The target is an ATP-binding protein from Streptomycetaceae.

Target sequence, possibly a single domain: MKNTENNAPELAPGTLFVAVGPATSGKSTVAALFPVDVVVCLDELRREISGGNAGDQSVTPAAVSRQNRLLDEHLAAGRTVLVDSTNVEPRVRASLLELARRHGRPAVALRFTTDPDNCLERNAMRPAARRVPDEVLLWQHSLAQDATPAR

Starting minibinder sequence: MSESLRLSIFAIPLSDDGPKVSVQRVRPDGDPFFEIIFENMDKMGPEDFRRLRRVLREILAEIDEAIAEEEEQ

The predicted pose of the binder on its target:
């Protein structure tokens, strides 16, 4: 009767955390503090596929395909996962929510809001391999500002 | 307002005029969904990091509890 008690259930089966926000809005900073099992970062996948250029948008379709495969594996394994990407397009968010639903996992949005001028300043200070063009950054910011959790 | 709205109107300033974290529970199409909103994270100072780590732990614990309650229904 005096066995080791396991009254503290582990965290609920894997939750999918989906970051939403432009580059340089603080997503990676918060991701580093977030107590999840795995972080899947689209910039890192781009770097791997492009041979070093995390900002290379030409490899984005391949990077997204690999991301989705990794998420499927992690969610099936019951891991808590954070998707560290801009996820500013509604179709992208809908796809991630559907993936969580297929595995019976809850989804939580992590929405980042900040002054676009601050995003531009931080981007300009990034290493060139991580920098995104200003027009892409402003486009991401606009989409994130209009994002709703309903889709 | 409902129990869901109480959770969704929860805001925790990390410092005066600085970064803020809030939590919102929404039900698009009847599915449970939580949103954590991070404001002005680019303005975090060293003390804000310590507070954020603690606040996130608390928020995640409440989200996990709310999810577990729904799964029991």
């Amino acid at each position: 009767m005096k066995n080791t008690e396991n009254n503290a259930p582990e965290l609920a089966p894997g939750t999918l955390f989906v970051a939403v926000g432009p580059a340089t809005s603080g997503k990676s900073t918060v991701a580093a503090l977030f107590p999840v099992d795995v972080v899947v970062c689209l910039d890192e996948l781009r770097r791997e596929i492009s041979g070093g250029n995390a900002g290379d948008q030409s490899v984005t379709p391949a990077a997204v395909s690999r991301q989705n495969r990794l998420l499927d594996e992690h969610l099936a394994a019951g891991r808590t996962v954070l998707v560290d990407s801009t996820n500013v397009e509604p179709r992208v968010r809908a796809s991630l929510l559907e993936l969580a639903r297929r595995h019976g996992r809850p989804a939580v949005a992590l929405r980042f809001t900040t002054d676009p001028d601050n995003c531009l300043e931080r981007n300009a200070m990034r290493p060139a391999a991580r920098r995104v063009p200003d027009e892409v950054l402003l486009w991401q910011h606009s989409l994130a500002q209009d994002a709703t959790p309903a889709r | 307002m409902s129990e869901s709205l109480r959770l969704s109107i929860f805001a925790i300033p990390l410092s005066d005029d600085g970064p803020k974290v809030s939590v919102q529970r929404v039900r698009p199409d009847g599915d449970p969904f939580f949103e954590i909103i991070f404001e002005n994270m680019d303005k975090m100072g060293p003390e804000d990091f310590r507070r954020l780590r603690r606040v996130l732990r608390e928020i995640l614990a409440e989200i996990d509890e709310a999810i577990a309650e729904e799964e029991e229904q």

All structures and binding outcomes described here were computed, and none was confirmed by experiment.

## Trial 1: S15N/A66L/E70D

The substitutions fell on binder loop residue S15 and helix residues A66 and E70, none in steady contact with the target. Binding was predicted to be essentially unaffected, and the starting design remained the running best. The new side chains also stayed clear of the target. Contacts appeared elsewhere, including binder I37 against target R111, without evident benefit.

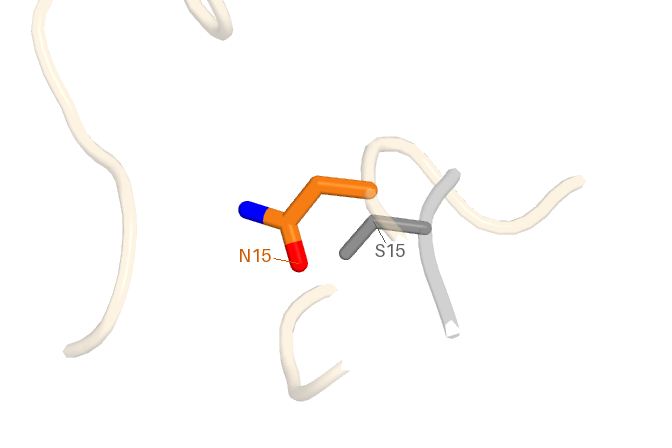
S15N, with no target residue near enough to draw; close-ups show old side chains in gray, new ones in orange and target residues in blue. The close-ups each come from a single predicted structure, whose polar contacts are dashed; the text counts only contacts that most of the models share.

## Trial 2: E39K/N40Q/L52A/L56A

Binder E39 grazed target T113, and N40 shared a backbone hydrogen bond with it. On the binder helix, L52 and L56 rested against target L33 and F34, respectively. In simulations, the variant was predicted to bind far less favorably than the running best, and it could not be placed reliably on the target. Shortening both leucines probably removed useful hydrophobic packing, although the other substitutions may have contributed.

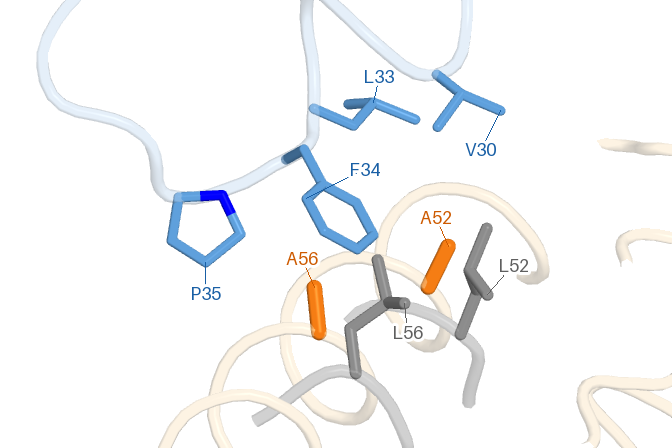
L52A and L56A beside target V30, L33, F34 and P35.

## Trial 3: V26I/D31T/R53W

Binder V26 lay against target P149, D31 formed a salt bridge with target R101, and R53 brushed target L33. Versus the running best, the variant was probably the weaker binder, according to the prediction. I26 and W53 reproduced the old contacts, whereas T31 had no lasting partner. The loss of the charge pair was therefore the likeliest cause.

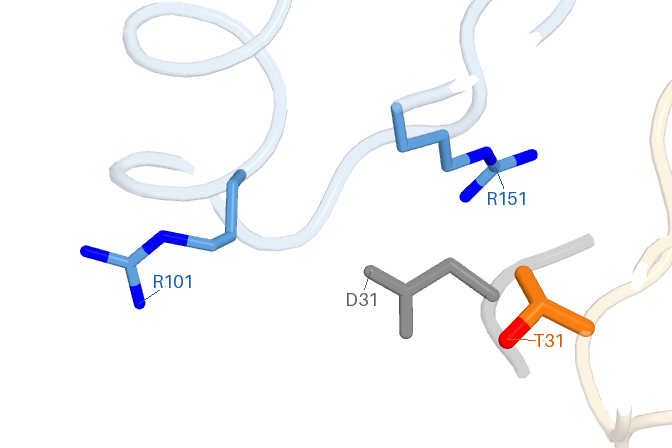
D31T with target R101 and R151.

## Trial 4: I36T/M41N/I63F

Binder I36 packed against target V108 and L110 while its backbone paired with target A109 and R111. Binder M41 contacted target V30 and F112, and I63 met target V108. With these substitutions, interaction was predicted to be strongly disfavored, and no dependable complex emerged. Polar threonine and asparagine were presumably poor partners for these nonpolar surfaces, though their effects could not be separated from that of I63F.

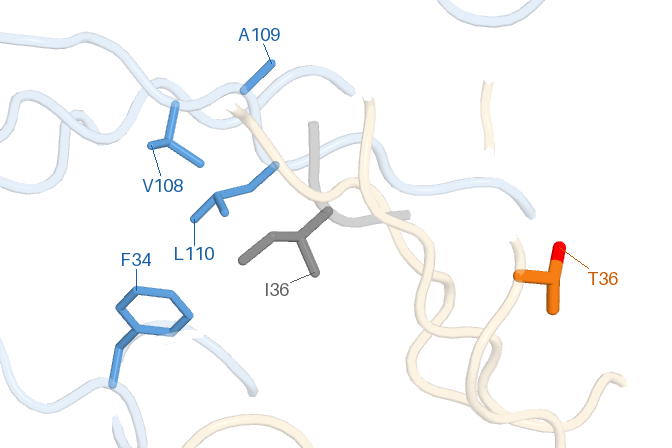
I36T, superimposed on the earlier pose, near target F34, V108, A109 and L110.

## Trial 5: I12V/F33A/G45D/F49K

Binder F33 lay on target A107, and F49 on target T29 and L33; I12 and G45 had no steady partners. The modelled variant bound more favorably than the running best and replaced it, so all four substitutions were carried forward.

A33 only grazed target A107, K49 still packed against target L33, and binder P32 gained contact with target V108. Lysine can pack through its hydrocarbon stem, and the smaller A33 may have let the loop settle, but no single substitution could be credited.

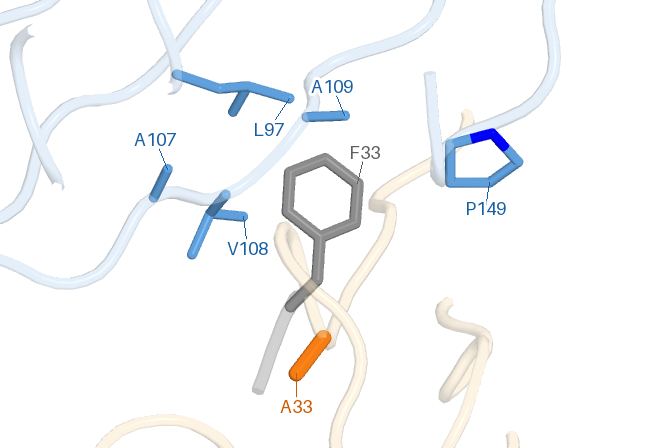
F33A near target L97, A107, V108, A109 and P149.

## Trial 6: V26W/F34V/F38D/M41V

Binder F38 sat against target V30, L110 and F112, with backbone hydrogen bonds to target R111 and T113. The binder's F34 touched target V108 and paired with the backbone of target A109. Binder V26 met target P149, and M41 met target V30 and F112.

The variant was predicted to be a much weaker binder than the running best, and its position on the target was uncertain. F38D was a plausible cause, since burying a carboxylate among nonpolar groups is costly, but every substitution here altered an interface residue.

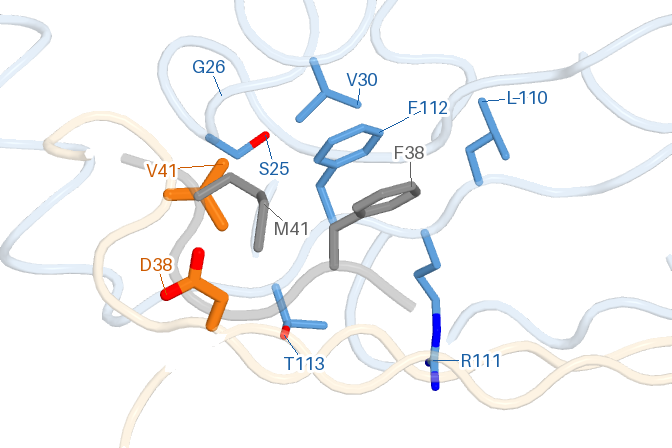
F38D and M41V, overlaid on the earlier pose, with target residues including V30, L110 and F112.

## Trial 7: F34T/I63F/I67L

Binder F34 packed against target V108 and hydrogen-bonded to the backbone of target A109. I67 touched target P106, while I63 now had no steady contact. Interaction was predicted to be disfavored in the variant.

F63 reached target V108, but T34 barely engaged the target strand and L67 lost its hold. Binder V26 and P32 also lost their respective contacts with target P149 and V108, suggesting that this end of the interface had loosened.

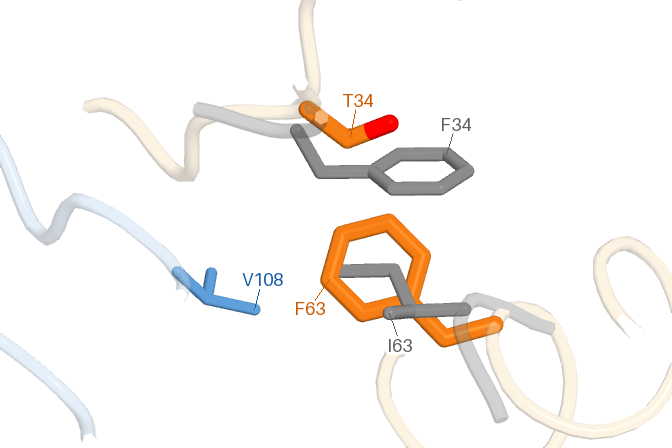
F34T and I63F around target V108.

## Trial 8: P32V/E39D/M44F/L60W

Binder P32 nestled among target L97, A107, V108, A109 and P149, and L60 lay against target F17, F34 and P35. E39 skimmed target T113, as M44 did target T29 and V30. In simulations, the variant was predicted to bind less favorably than the running best.

Yet W60 extended to target P9, E10, L11 and V36, D39 hydrogen-bonded to target T113, and F44 packed against target T29. Meanwhile, V32 lost target A107 and A109, and binder E35 also lost target A109. A poorer fit along the target strand may have outweighed the added contacts.

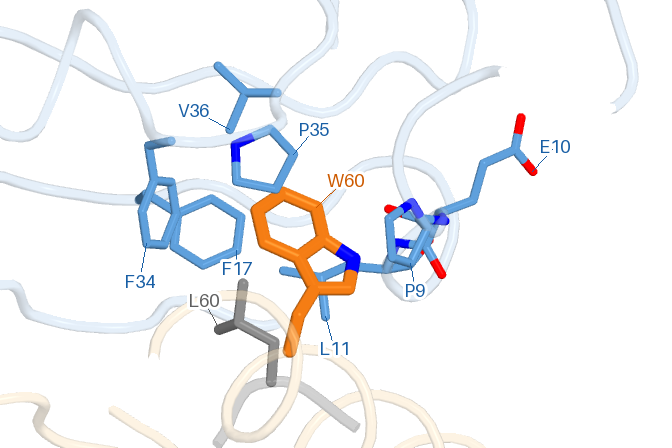
L60W with target P9, E10, L11, F17, F34, P35 and V36.

## Trial 9: E35G/E39N/M44Y

Binder E35 packed against target A109, R111 and P149 and formed a salt bridge with that arginine. E39 and M44 made only glancing contacts. Versus the running best, the variant was expected to be the weaker binder.

N39 gained a hydrogen bond to target T113, but G35 and Y44 scarcely touched the target, and binder P32 lost target V108. Glycine removed the salt bridge and generally destabilizes strands, making E35G the leading suspect.

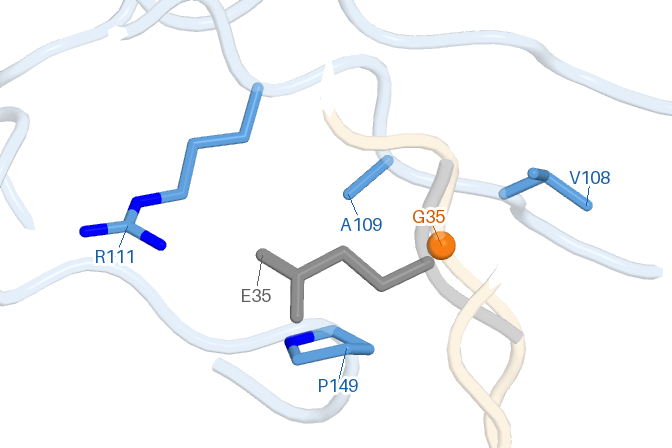
E35G opposite target V108, A109, R111 and P149.

## Trial 10: A33W/E39L/D42Y

Binder D42 hydrogen-bonded to target T114 and N118 and lay against target R122. A33 and E39 lightly touched target A107 and T113, respectively. Under these substitutions, interaction was predicted to be strongly disfavored.

W33 gained packing with target P106 and a backbone bond to target A107, and L39 packed against target T113. Y42 retained target N118 and R122 but lost the bond to T114. Removing acidic groups, especially beside an arginine, may have hurt, but the contacts did not explain so large a decline.

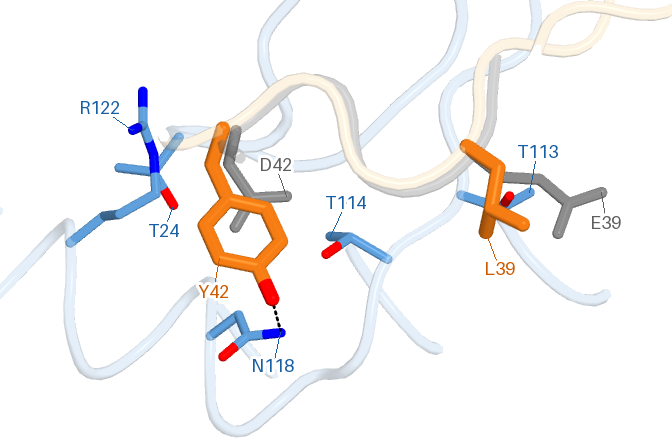
D42Y and E39L near target T24, T113, T114, N118 and R122.

## Trial 11: A11T/D29P/A66L

Binder A11, D29 and A66 lay in a strand, a loop and the helix, all without steady target contact. The modelled variant bound more favorably and became the running best, carrying all three substitutions forward.

The new residues also stayed off the target, although binder I37 gained packing against target R111. Both that contact and A66L had appeared in trial 1 without benefit. Strand-favoring threonine or loop-stiffening proline might have steadied the binder, but the contacts alone offered no explanation.

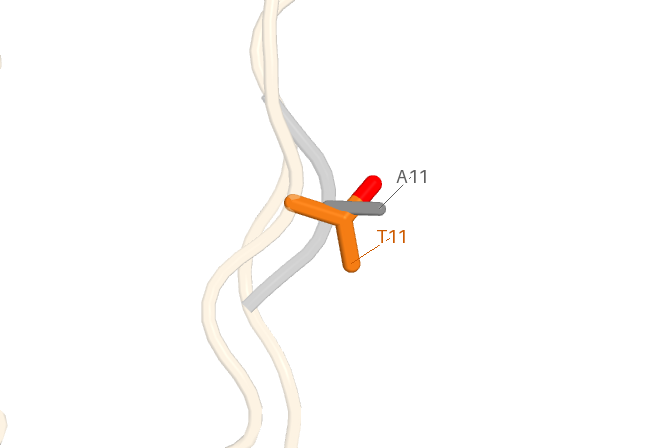
A11T, with no target residue close enough to show.

## Trial 12: L56Y/L60M/E71T

Binder L56 packed against target L33, F34 and P35, and L60 against target F17, F34 and P35. E71 grazed target P106. The prediction made the variant much the weaker binder compared with the running best.

Y56 and M60 kept those partners, and Y56 added a hydrogen bond to the backbone of target V30, while T71 made no steady contact. However, binder L52 lost target L33, and binder D31 lost its salt bridge to target R101. The bulkier tyrosine may have shifted the binder at the expense of other contacts.

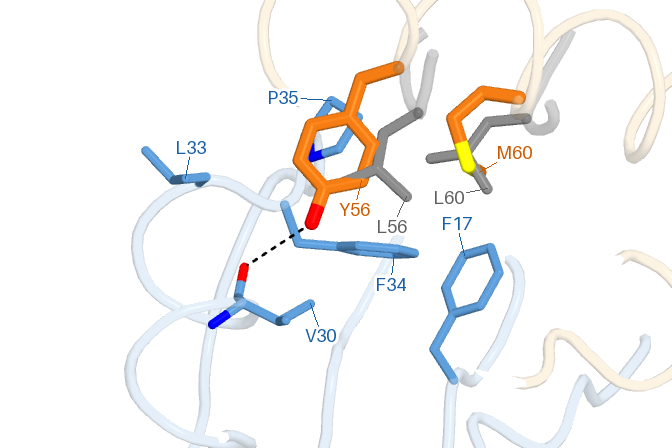
L56Y and L60M against target F17, V30, L33, F34 and P35.

## Trial 13: E3R/V26S/D42E/R53N

Binder D42 hydrogen-bonded to target T114 and touched target R122, and V26 met target P149. R53 brushed target A32 and L33, while E3 had no steady partner. Interaction was predicted to be about unchanged, so the running best stood.

S26 still reached target P149, and E42 kept the aspartate's contacts while adding hydrogen bonds to target N118 and R122. Binder K49 lost target L33. Position 42 thus seemed to accept either acidic side chain.

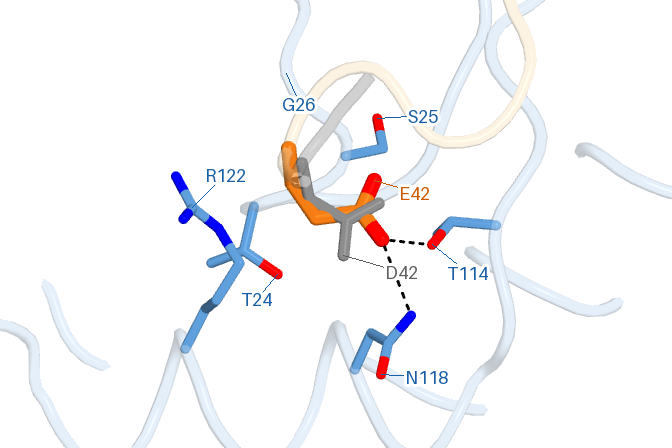
D42E with target residues including T114, N118 and R122.

## Trial 14: S2L/P19A/A68R

Binder loop residues S2 and P19 and helix residue A68 made no lasting contact with the target. In simulations, the variant was predicted to bind about as favorably as the running best, which was retained. The replacements formed no contacts either, consistent with positions outside the interface.

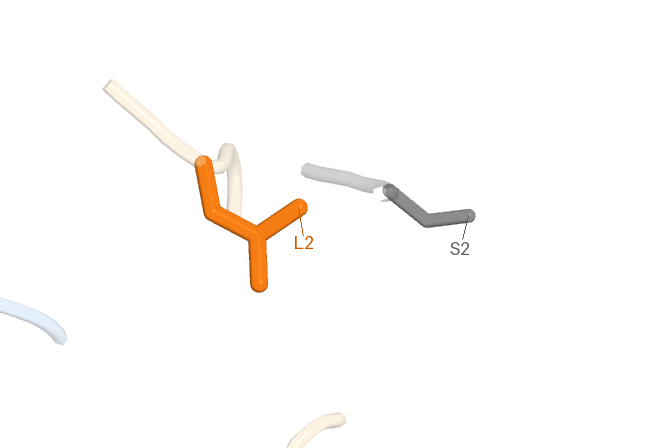
S2L, with the old binder overlaid on the new pose and no target residue near enough to draw.

## Trial 15: E3P/P32R/K49Q/E71Q

Binder P32 contacted target L97, V108, A109 and P149, and K49 lay on target T29 and L33. E71 skimmed target P106, and E3 had no steady contact. The variant was predicted to be a roughly equal binder and was not carried forward.

R32 lost target V108 but hydrogen-bonded to the backbone of target T148, and Q49 kept target L33. The stems of these polar side chains apparently preserved enough packing.

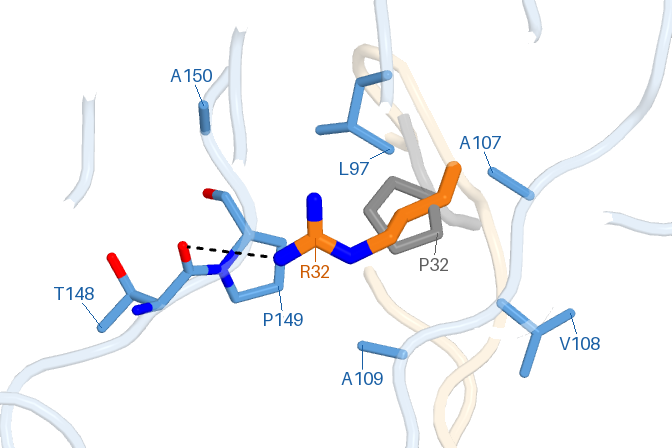
P32R among target residues including L97, A109, T148 and P149.

## Trial 16: F38R/L52F/R57Q

Binder F38 was surrounded by target V30, F34, L110 and F112, its backbone paired with target R111 and T113. L52 touched target L33, and R57 touched target P35. Interaction was predicted to be strongly disfavored, and no reliable binding arrangement was found. As in trial 6, a charged residue had replaced F38, suggesting that this hydrophobic site tolerated neither sign of charge, although neither trial isolated the position.

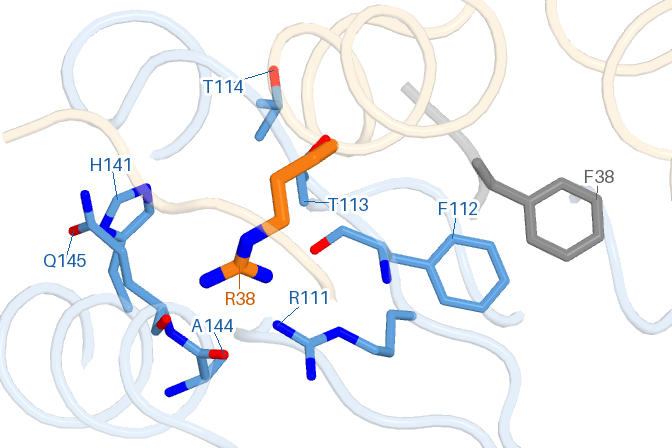
F38R, superimposed on the earlier pose, near target residues including R111, F112 and T113.

## The resulting design

The best design overall came from trial 11 and carried A11T/I12V/D29P/F33A/G45D/F49K/A66L. It was predicted to bind far better than the starting design, with a confidently modelled interface.

Final sequence: MSESLRLSIFTVPLSDDGPKVSVQRVRPPGDPAFEIIFENMDKMDPEDKRRLRRVLREILAEIDELIAEEEEQ

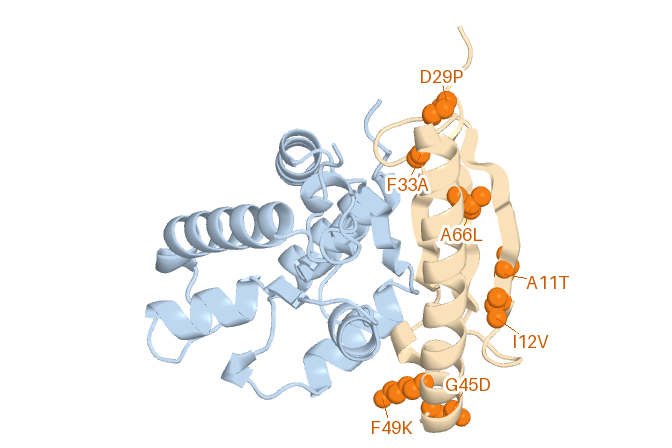
The final complex, with the target in pale blue, the binder in pale orange and side chains that differ from the start as orange spheres.

## What the predictions favored

The predictions favored a binder strand paired with the target backbone at A109, R111 and T113, through binder I36, F38 and N40. Hydrophobic side chains at binder positions 36, 38 and 41 covered target V30, F34, V108, L110 and F112. Alongside them, helix leucines at binder positions 52, 56 and 60 covered target F17, L33, F34 and P35. Acidic residues suited the margins, with binder D31 facing target R101, E35 facing target R111, and aspartate or glutamate at position 42 near target T114 and R122.

Because substitutions always came in groups, these preferences remained inferences. The predictions argued against polar or charged residues in the hydrophobic center, against shrinking or enlarging the helix leucines, and against removing those acidic partners. Added contacts alone were a poor guide. The predicted gains came from changes around or away from the central interface that left its residues intact.